# Nanobody edits against a transferase

Target, a transferase: MDIFIHHTAEISSEAKIGKGTKIWNDTQVREDCVIGKNCIIGKGVYIDKGVKIGDNCKIQNYACIYKGTNIGNGVFVGPHVVFANDKNPRAIKKSGQLKSESDWKIGQTKIKYGAAIGAGSIILPNVIIGKFSMIGAGSIVTKNVKDYATVFGNPAVERVVQKNKAKCRKK

Starting nanobody, numbered sequentially along the chain: EVQLVESGGGLVQAGESLRLSCAASGSSISKYNLGWYRQPPGKQREGVAAIFNNGVISYAESVKGRFAISKANAKNTVYLQMNSLRPEDTAVYYCKVSDFGEKYWGQGTQVTVSS

Co-folded model of the target and the binder:
């Protein structure tokens, strides 16, 4: 499968894109990014410098993936999901001058295999999203999510979810 | 800085061909993403074709199979071969050269396709 890149996308010459990946309208991929094989990257997605995305991912429209985020294989990122990378954001130093990269530490966030992140969720810096976990739409994830867990809300907390209501009748 | 000058536009009949050229100066085009855009009368500028730095070529659906984008690095020039032209291809055509943080546009060249 060949790589597809919509002609309106902005792809850095220093980005690496795997075979079979499709990148749609107006998406921006910064320098030193690595995007794996067979991904679908929606329109208007921002992929910040050095971001690594594994194989077989779906990154939906208008997701913002900032530096410090590492996305594993088979991850679903819903539309308008934001991966924040600065826990204490400020535009200026105490001096009043604009902050530079040397003035703050980039948060590290890892999204493990098969995780699914619902539309409009915000992932705070320095979290690990466990494999096959589910982040409900509109959630604010402030701490690690265990493998296979389902979390919802602001702040996102693990909730008891009935996996098969038919089994509730067995006694 | 990159300066871009388009040429090769004009008035043609439907079904004819034109070849647009975009001569770049100031920097080599070899490492940039290259593209053609057009602005039809009374409409917003729309993308037509691109060559990305990794060699991927992409076309708008409306021109696929009729238009071909190419480049000659030795001449620092981007081309758009436009075959089987239609009245709806009438527009000002713009060349674009880009990488992150850098976008350069040409002045545009008029293409008019009559019935």
């Amino acid at each position: 499968m060949d790589i597809f890149i919509h002609h309106t996308a902005e792809i850095s010459s220093e980005a690496k894109i795997g075979k079979g990946t499709k990148i749609w309208n107006d998406t921006q991929v910064r320098e030193d990014c690595v995007i794996g094989k067979n991904c679908i990257i929606g329109k208007g997605v921002y992929i910040d410098k050095g971001v690594k995305i594994g194989d077989n991912c779906k990154i939906q429209n208008y997701a913002c993936i900032y530096k410090g985020t590492n996305i594993g294989n088979g991850v679903f990122v819903g539309p308008h999901v934001v991966f924040a990378n600065d826990k204490n954001p400020r535009a200026i130093k105490k001096s009043g001058q604009l902050k530079s990269e040397s003035d703050w530490k980039i948060g590290q966030t890892k999204i493990k295999y098969g995780a699914a992140i619902g539309a409009g969720s915000i992932i705070l810096p320095n979290v690990i999203i466990g494999k096959f976990s589910m982040i409900g739409a509109g959630s604010i994830v402030t701490k690690n999510v265990k493998d296979y867990a389902t979390v919802f809300g602001n702040p996102a907390v693990e909730r008891v979810v009935q996996k098969n209501k038919a089994k509730c009748r067995k006694k | 800085e990159v300066q871009l000058v388009e040429s090769g536009g004009g008035l043609v009949q439907a079904g004819e061909s034109l070849r647009l050229s975009c001569a770049a100066s100031g920097s080599s085009i070899s490492k940039y993403n290259l593209g053609w855009y057009r602005q039809p009368p009374g409409k917003q500028r729309e993308g037509v074709a691109a060559i990305f730095n990794n060699g991927v070529i992409s076309y708008a659906e409306s021109v696929k199979g009729r238009f071909a984008i190419s480049k000659a690095n030795a001449k620092n020039t981007v081309y758009l071969q436009m075959n089987s032209l239609r009245p709806e291809d009438t527009a000002v055509y713009y060349c674009k050269v880009s990488d992150f943080g850098e976008k350069y546009w040409g002045q545009g060249t008029q293409v008019t396709v009559s019935s």

All structures and changes in binding described here are predictions, not measurements.

## Trial 1: Asp99Ala

The Asp99Ala variant, edited in the binder's CDR3, is predicted to bind less strongly than the starting design. The edit removes a carboxylate that could accept hydrogen bonds, but neither version settles into a reliable pose, so contacts cannot explain the decline. Asp99 stays.

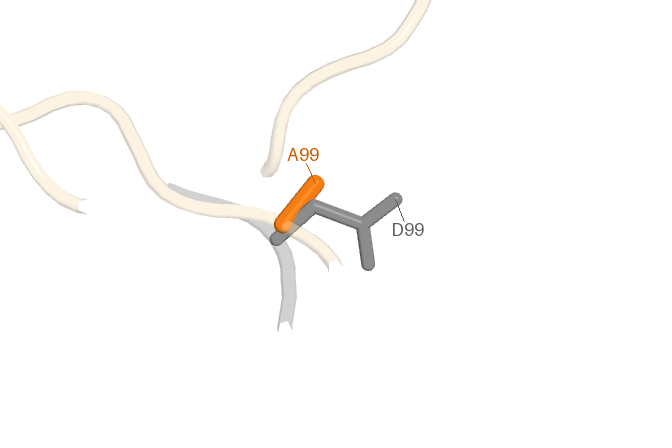
Asp99Ala, with the old binder laid onto the new pose, the old side chain gray and the new one orange; target residues, blue in the close-ups, are too distant to be drawn here. Here and below, any dashes link polar atoms that lie close in one sampled model; some don't hold up in repeat predictions, and the text doesn't count them.

## Trial 2: Asn53Thr

When Asn53Thr is introduced into CDR2, predicted binding improves greatly. The previously uncertain complex takes on a defined pose, with Thr53 resting against target Ser13. Threonine's compact, branched side chain may fit there better than the amide of asparagine. This variant becomes the best design so far.

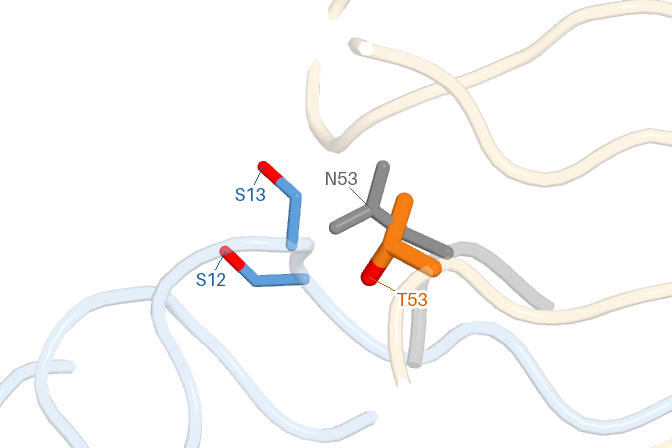
Asn53Thr beside target Ser12 and Ser13.

## Trial 3: Val56Ile

Val56Ile, in CDR2, sharply lowers predicted affinity. Val56 makes hydrophobic contact with target Ile3 and Ile5, whereas the isoleucine variant has no dependable pose. The chemistry is nearly the same, which suggests that the site lacks room for one more carbon. Val56 is retained.

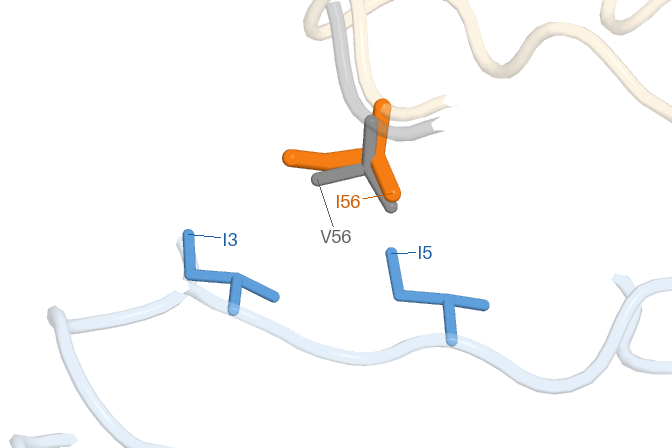
Val56Ile with target Ile3 and Ile5.

## Trial 4: Phe100Val

With Phe100Val in place in CDR3, computed binding rises substantially. Phenylalanine lies against target Gln28 and Arg30; valine keeps Gln28, gives up Arg30 and gains Glu10 and Ser12. The smaller side chain probably lets the loop sit closer to the target segment around Glu10. The edit is carried forward with Thr53.

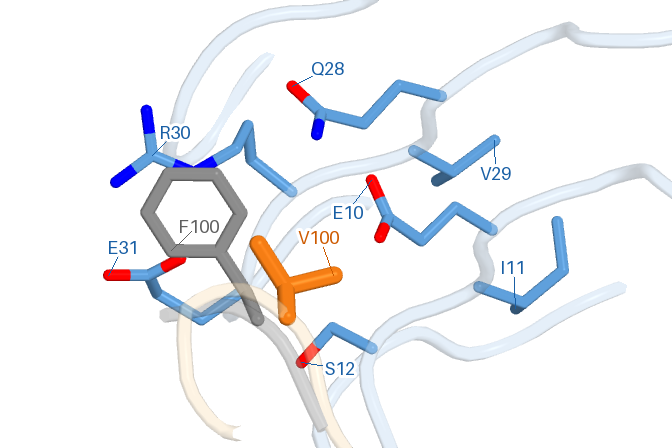
Phe100Val among target Glu10, Ser12, Gln28 and Arg30.

## Trial 5: Ser58Thr

Against the best design so far, Ser58Thr in CDR2 is predicted to give a much poorer binder. Ser58 hydrogen-bonds to the backbone of target Ile5 and His7 and also packs against His7. With threonine, the pose becomes uncertain. The hydroxyl is still present, but the added methyl may keep it from approaching the backbone. Ser58 stays.

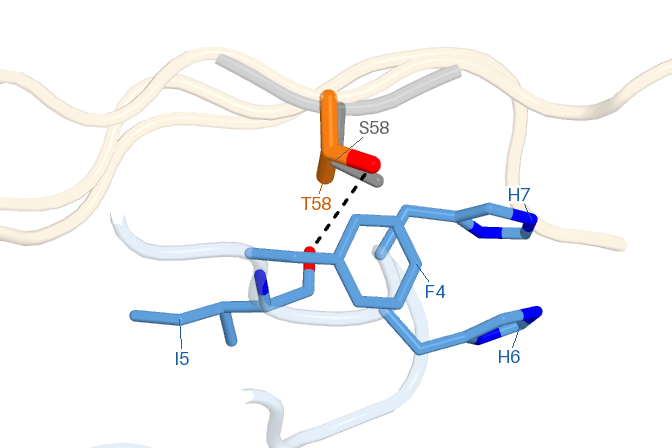
Ser58Thr alongside target Phe4 through His7.

## Trial 6: Asn33Ser

The Asn33Ser variant, edited in CDR1, is expected to bind about as strongly as the best design so far. Asn33 forms a hydrogen bond with the backbone of target Ile11, while the shorter serine only grazes that residue. The bond apparently adds little net benefit. With nothing gained, Asn33 is kept.

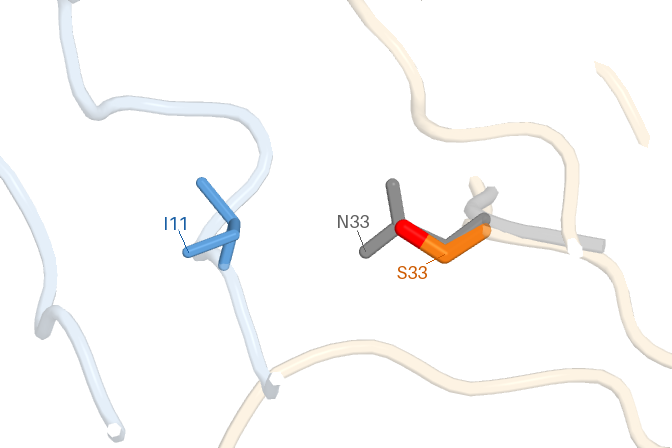
Asn33Ser next to target Ile11.

## Trial 7: Val100Ala

When Val100Ala is introduced, modelled binding weakens severely. Valine's contacts with target Glu10, Ser12 and Gln28 disappear, leaving alanine with a marginal touch on Glu31. The gain from replacing phenylalanine is therefore unlikely to reflect smallness alone: the side chain seems to need enough bulk to bridge the two target loops. Val100 remains.

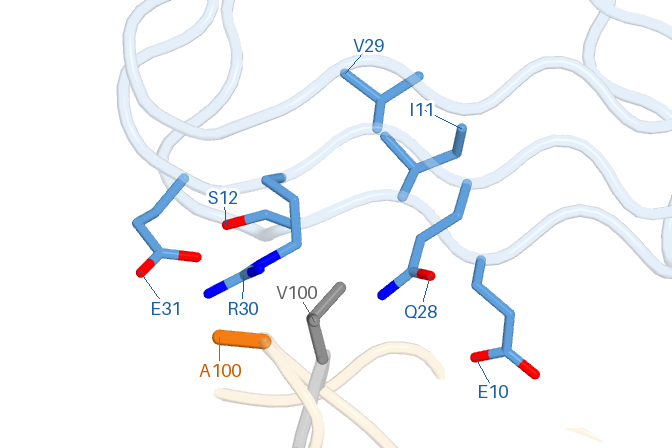
Val100Ala with target Glu10, Ser12, Gln28 and Glu31.

## Trial 8: Asp99Glu

Asp99Glu lowers predicted affinity by a wide margin. In the best design so far, Asp99 packs against target Ser13 and hydrogen-bonds to both its side chain and its backbone. Glutamate keeps those bonds and adds one to target Ser12, but its packing moves from Ser13 to Ser12. The binder's Val100 also trades target Glu10 for Arg30.

The longer side chain may displace CDR3 at a cost that the extra bond cannot repay. Asp99 is retained.

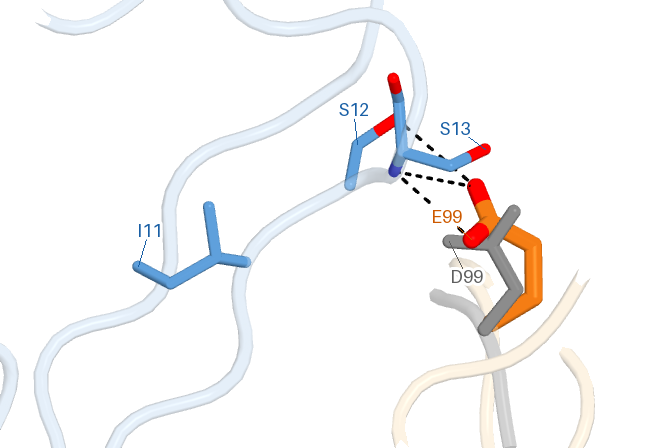
Asp99Glu beside target Ser12 and Ser13.

## Trial 9: Val100Met

With Val100Met in place, predicted binding falls. Methionine keeps target Ser12 and reaches Arg30, but loses valine's contacts with Glu10 and Gln28. Its flexible, unbranched chain seems to fill this space less well than a compact, branched one. Val100 stays.

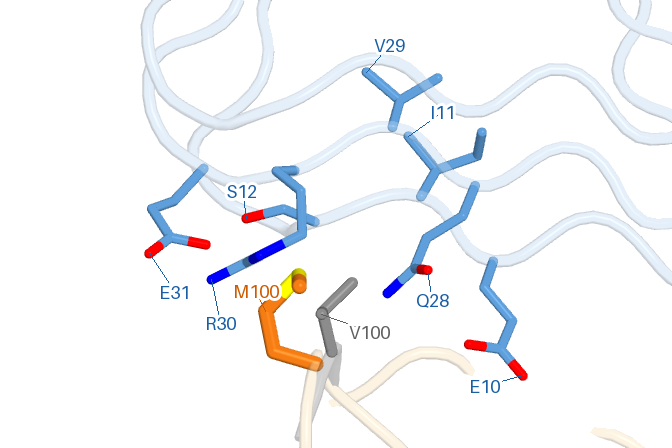
Val100Met among target Glu10, Ser12, Gln28 and Arg30.

## Trial 10: Asp99His

Asp99His is predicted to leave the nanobody a far weaker binder than the best design so far. Aspartate's hydrogen bonds to target Ser13 give way to a complex with no well-defined pose. Histidine can form hydrogen bonds too, but its larger, mostly neutral ring probably cannot reproduce the geometry of the short carboxylate. The edit is dropped.

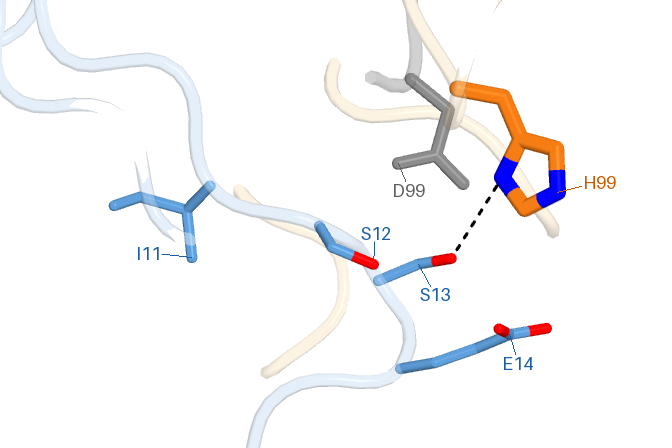
Asp99His near target Ile11 through Glu14.

## Trial 11: Leu34Ala

The Leu34Ala variant, edited in CDR1, is predicted to bind less strongly than the best design so far. Neither residue makes lasting contact with the target, yet the interface changes: binder Phe52 loses target His7, and binder Val100 shifts from target Glu10 to Arg30. This position usually faces the nanobody core, so leucine may support the binding loops from beneath. Leu34 is kept.

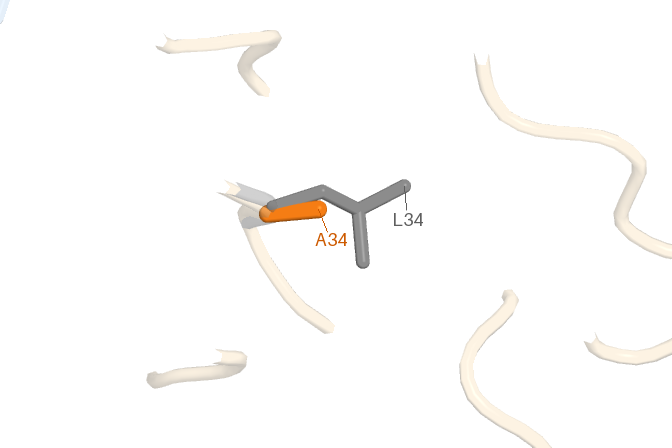
Leu34Ala, with no target residue close enough to be drawn.

## Trial 12: Val56Trp

When Val56Trp is introduced, computed binding is greatly weakened. Valine's fit against target Ile3 and Ile5 is lost, and no reliable pose replaces it. Isoleucine and tryptophan are both larger than valine and have the same effect, consistent with a size limit at this hydrophobic patch. Val56 remains.

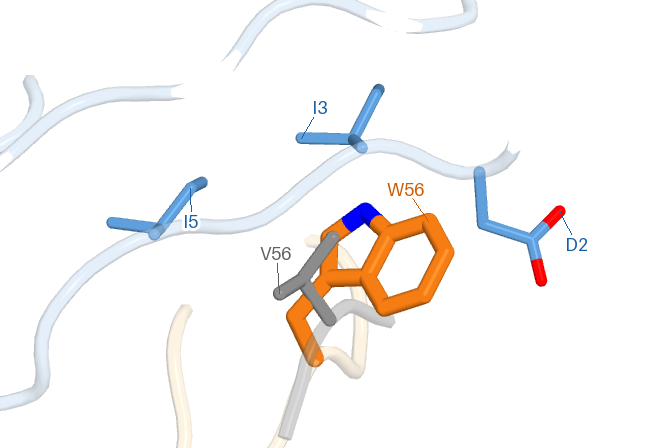
Val56Trp with target Asp2, Ile3 and Ile5.

## Trial 13: Val100Ile

Val100Ile raises predicted affinity. Isoleucine preserves valine's contacts with target Glu10, Ser12 and Gln28 and extends to Arg30 and Glu31. It shares valine's branch at the beta carbon, which phenylalanine, alanine and methionine lack, so it probably keeps the same seat while its extra carbon reaches farther. These target residues are polar, but their side-chain carbons offer surface for nonpolar packing. The variant, carrying Thr53 and Ile100, becomes the best design so far.

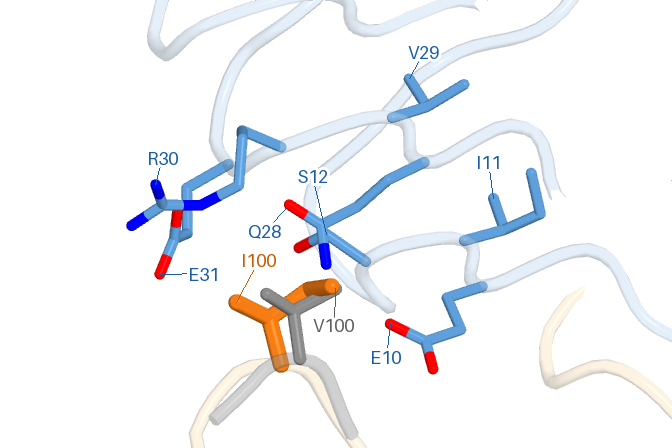
Val100Ile among target Glu10, Ser12, Gln28, Arg30 and Glu31.

## Trial 14: Asp99Arg

With Asp99Arg in place, modelled binding falls steeply. A short, negative hydrogen-bond acceptor at target Ser13 becomes a long, positive donor, and the pose is no longer dependable. Both changes may matter, although the glutamate result suggests that extra length is costly by itself. Asp99 stays.

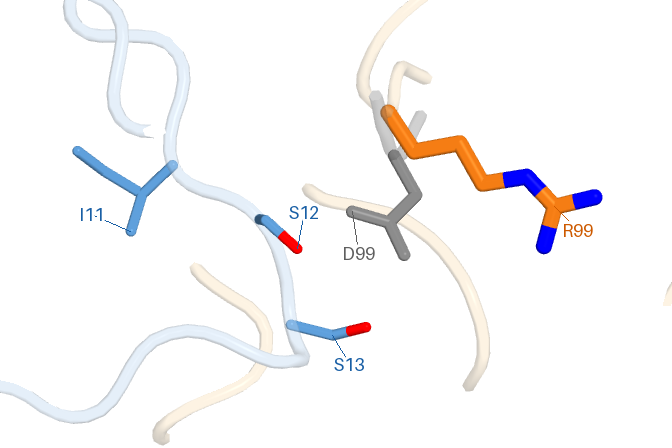
Asp99Arg beside target Ile11, Ser12 and Ser13.

## Trial 15: Tyr59Lys

Against the best design so far, Tyr59Lys in CDR2 is predicted to give a poorer binder. Tyrosine and lysine each only brush target His7, so the contacts do not account for the difference. Tyr59 is retained.

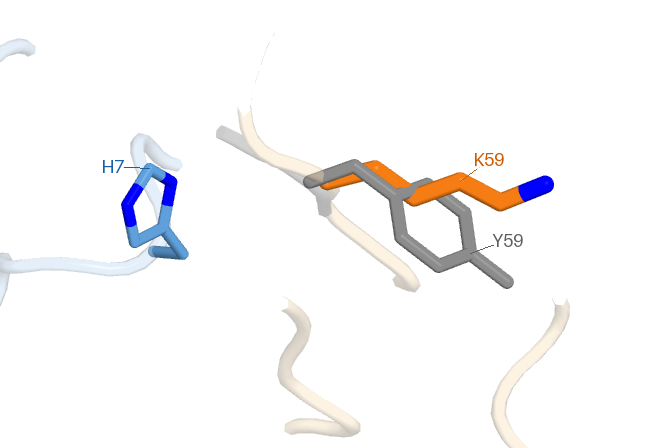
Tyr59Lys near target His7.

## Trial 16: Ser58Tyr

The Ser58Tyr variant is expected to bind less strongly than the best design so far. Tyrosine packs against target Phe4, His6 and His7 but forfeits serine's hydrogen bonds to the backbone of Ile5 and His7. Elsewhere in the binder, Tyr37 gains a hydrogen bond and packing with target His7, while Ala50 and Phe52 lose that residue and Asp99 stops packing against target Ser13.

The new contacts apparently do not offset those lost. Together with the threonine result, this suggests that the site suits a small hydroxyl side chain lying close to the target backbone. Ser58 stays.

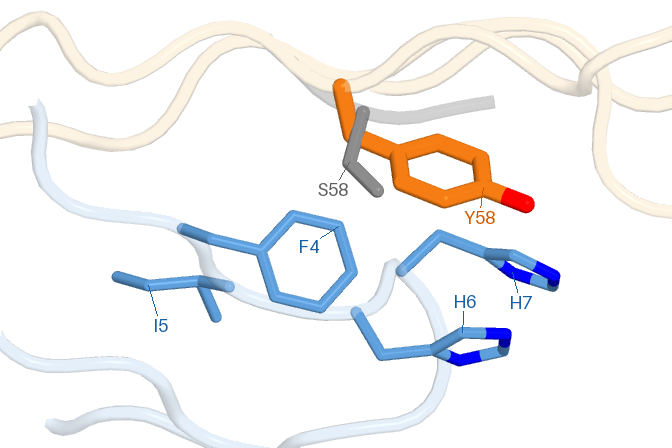
Ser58Tyr alongside target Phe4 through His7.

## Trial 17: Asp99Phe

When Asp99Phe is introduced, predicted binding weakens drastically. The bulky, nonpolar ring cannot replace aspartate's hydrogen bonds to target Ser13, which probably explains why no settled pose emerges. Asp99 is kept.

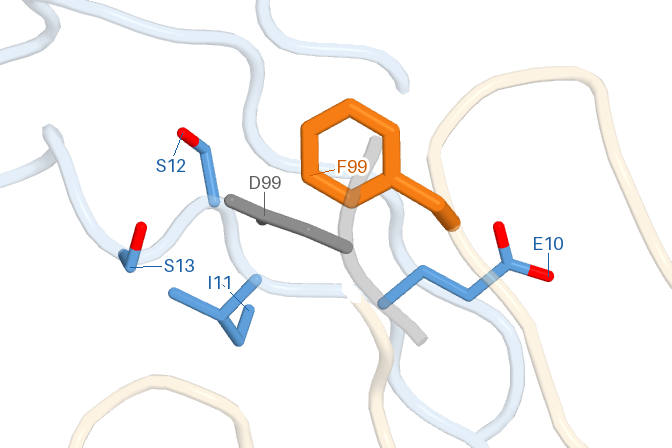
Asp99Phe near target Glu10 through Ser13.

## The best design and what the predictions favor

The best design overall comes from trial 13 and differs from the start by Asn53Thr and Phe100Ile. It is predicted to bind far better than the starting nanobody, and its modelled interface is well defined.

Final sequence: EVQLVESGGGLVQAGESLRLSCAASGSSISKYNLGWYRQPPGKQREGVAAIFTNGVISYAESVKGRFAISKANAKNTVYLQMNSLRPEDTAVYYCKVSDIGEKYWGQGTQVTVSS

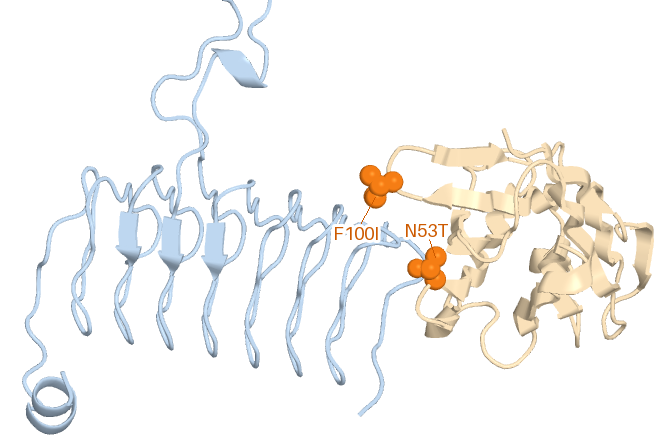
The whole final complex, with the target pale blue, the binder pale orange and the side chains that differ from the start shown as orange spheres.

The predictions favor a binder that fits closely along the target's loop residues from Ile3 to Ser13 and reaches across to Gln28, Arg30 and Glu31. In CDR2, this means a small hydrophobic valine at 56 against target Ile3 and Ile5, serine at 58 to bond with the backbone of target Ile5 and His7, and threonine at 53 against target Ser13. In CDR3, position 99 favors the short carboxylate of aspartate at target Ser13 over every alternative tried. Position 100 favors a medium-sized, beta-branched hydrophobic residue bridging the two target loops, with isoleucine ahead of valine.

Other modelled contacts are not tested by direct edits: binder Phe52 lies against target Ile5, His7 and Ile11, binder Ala50 meets target His7, and binder Lys103 forms a salt bridge with target Glu10. The binder's Asn33 can give way to serine with little predicted effect, whereas its Leu34 and Tyr59 are worth keeping despite having little or no target contact.

The predictions argue against added bulk at binder positions 56, 58 and 99, even a single carbon, against removing the carboxylate at 99, and against a very small, unbranched or aromatic side chain at 100.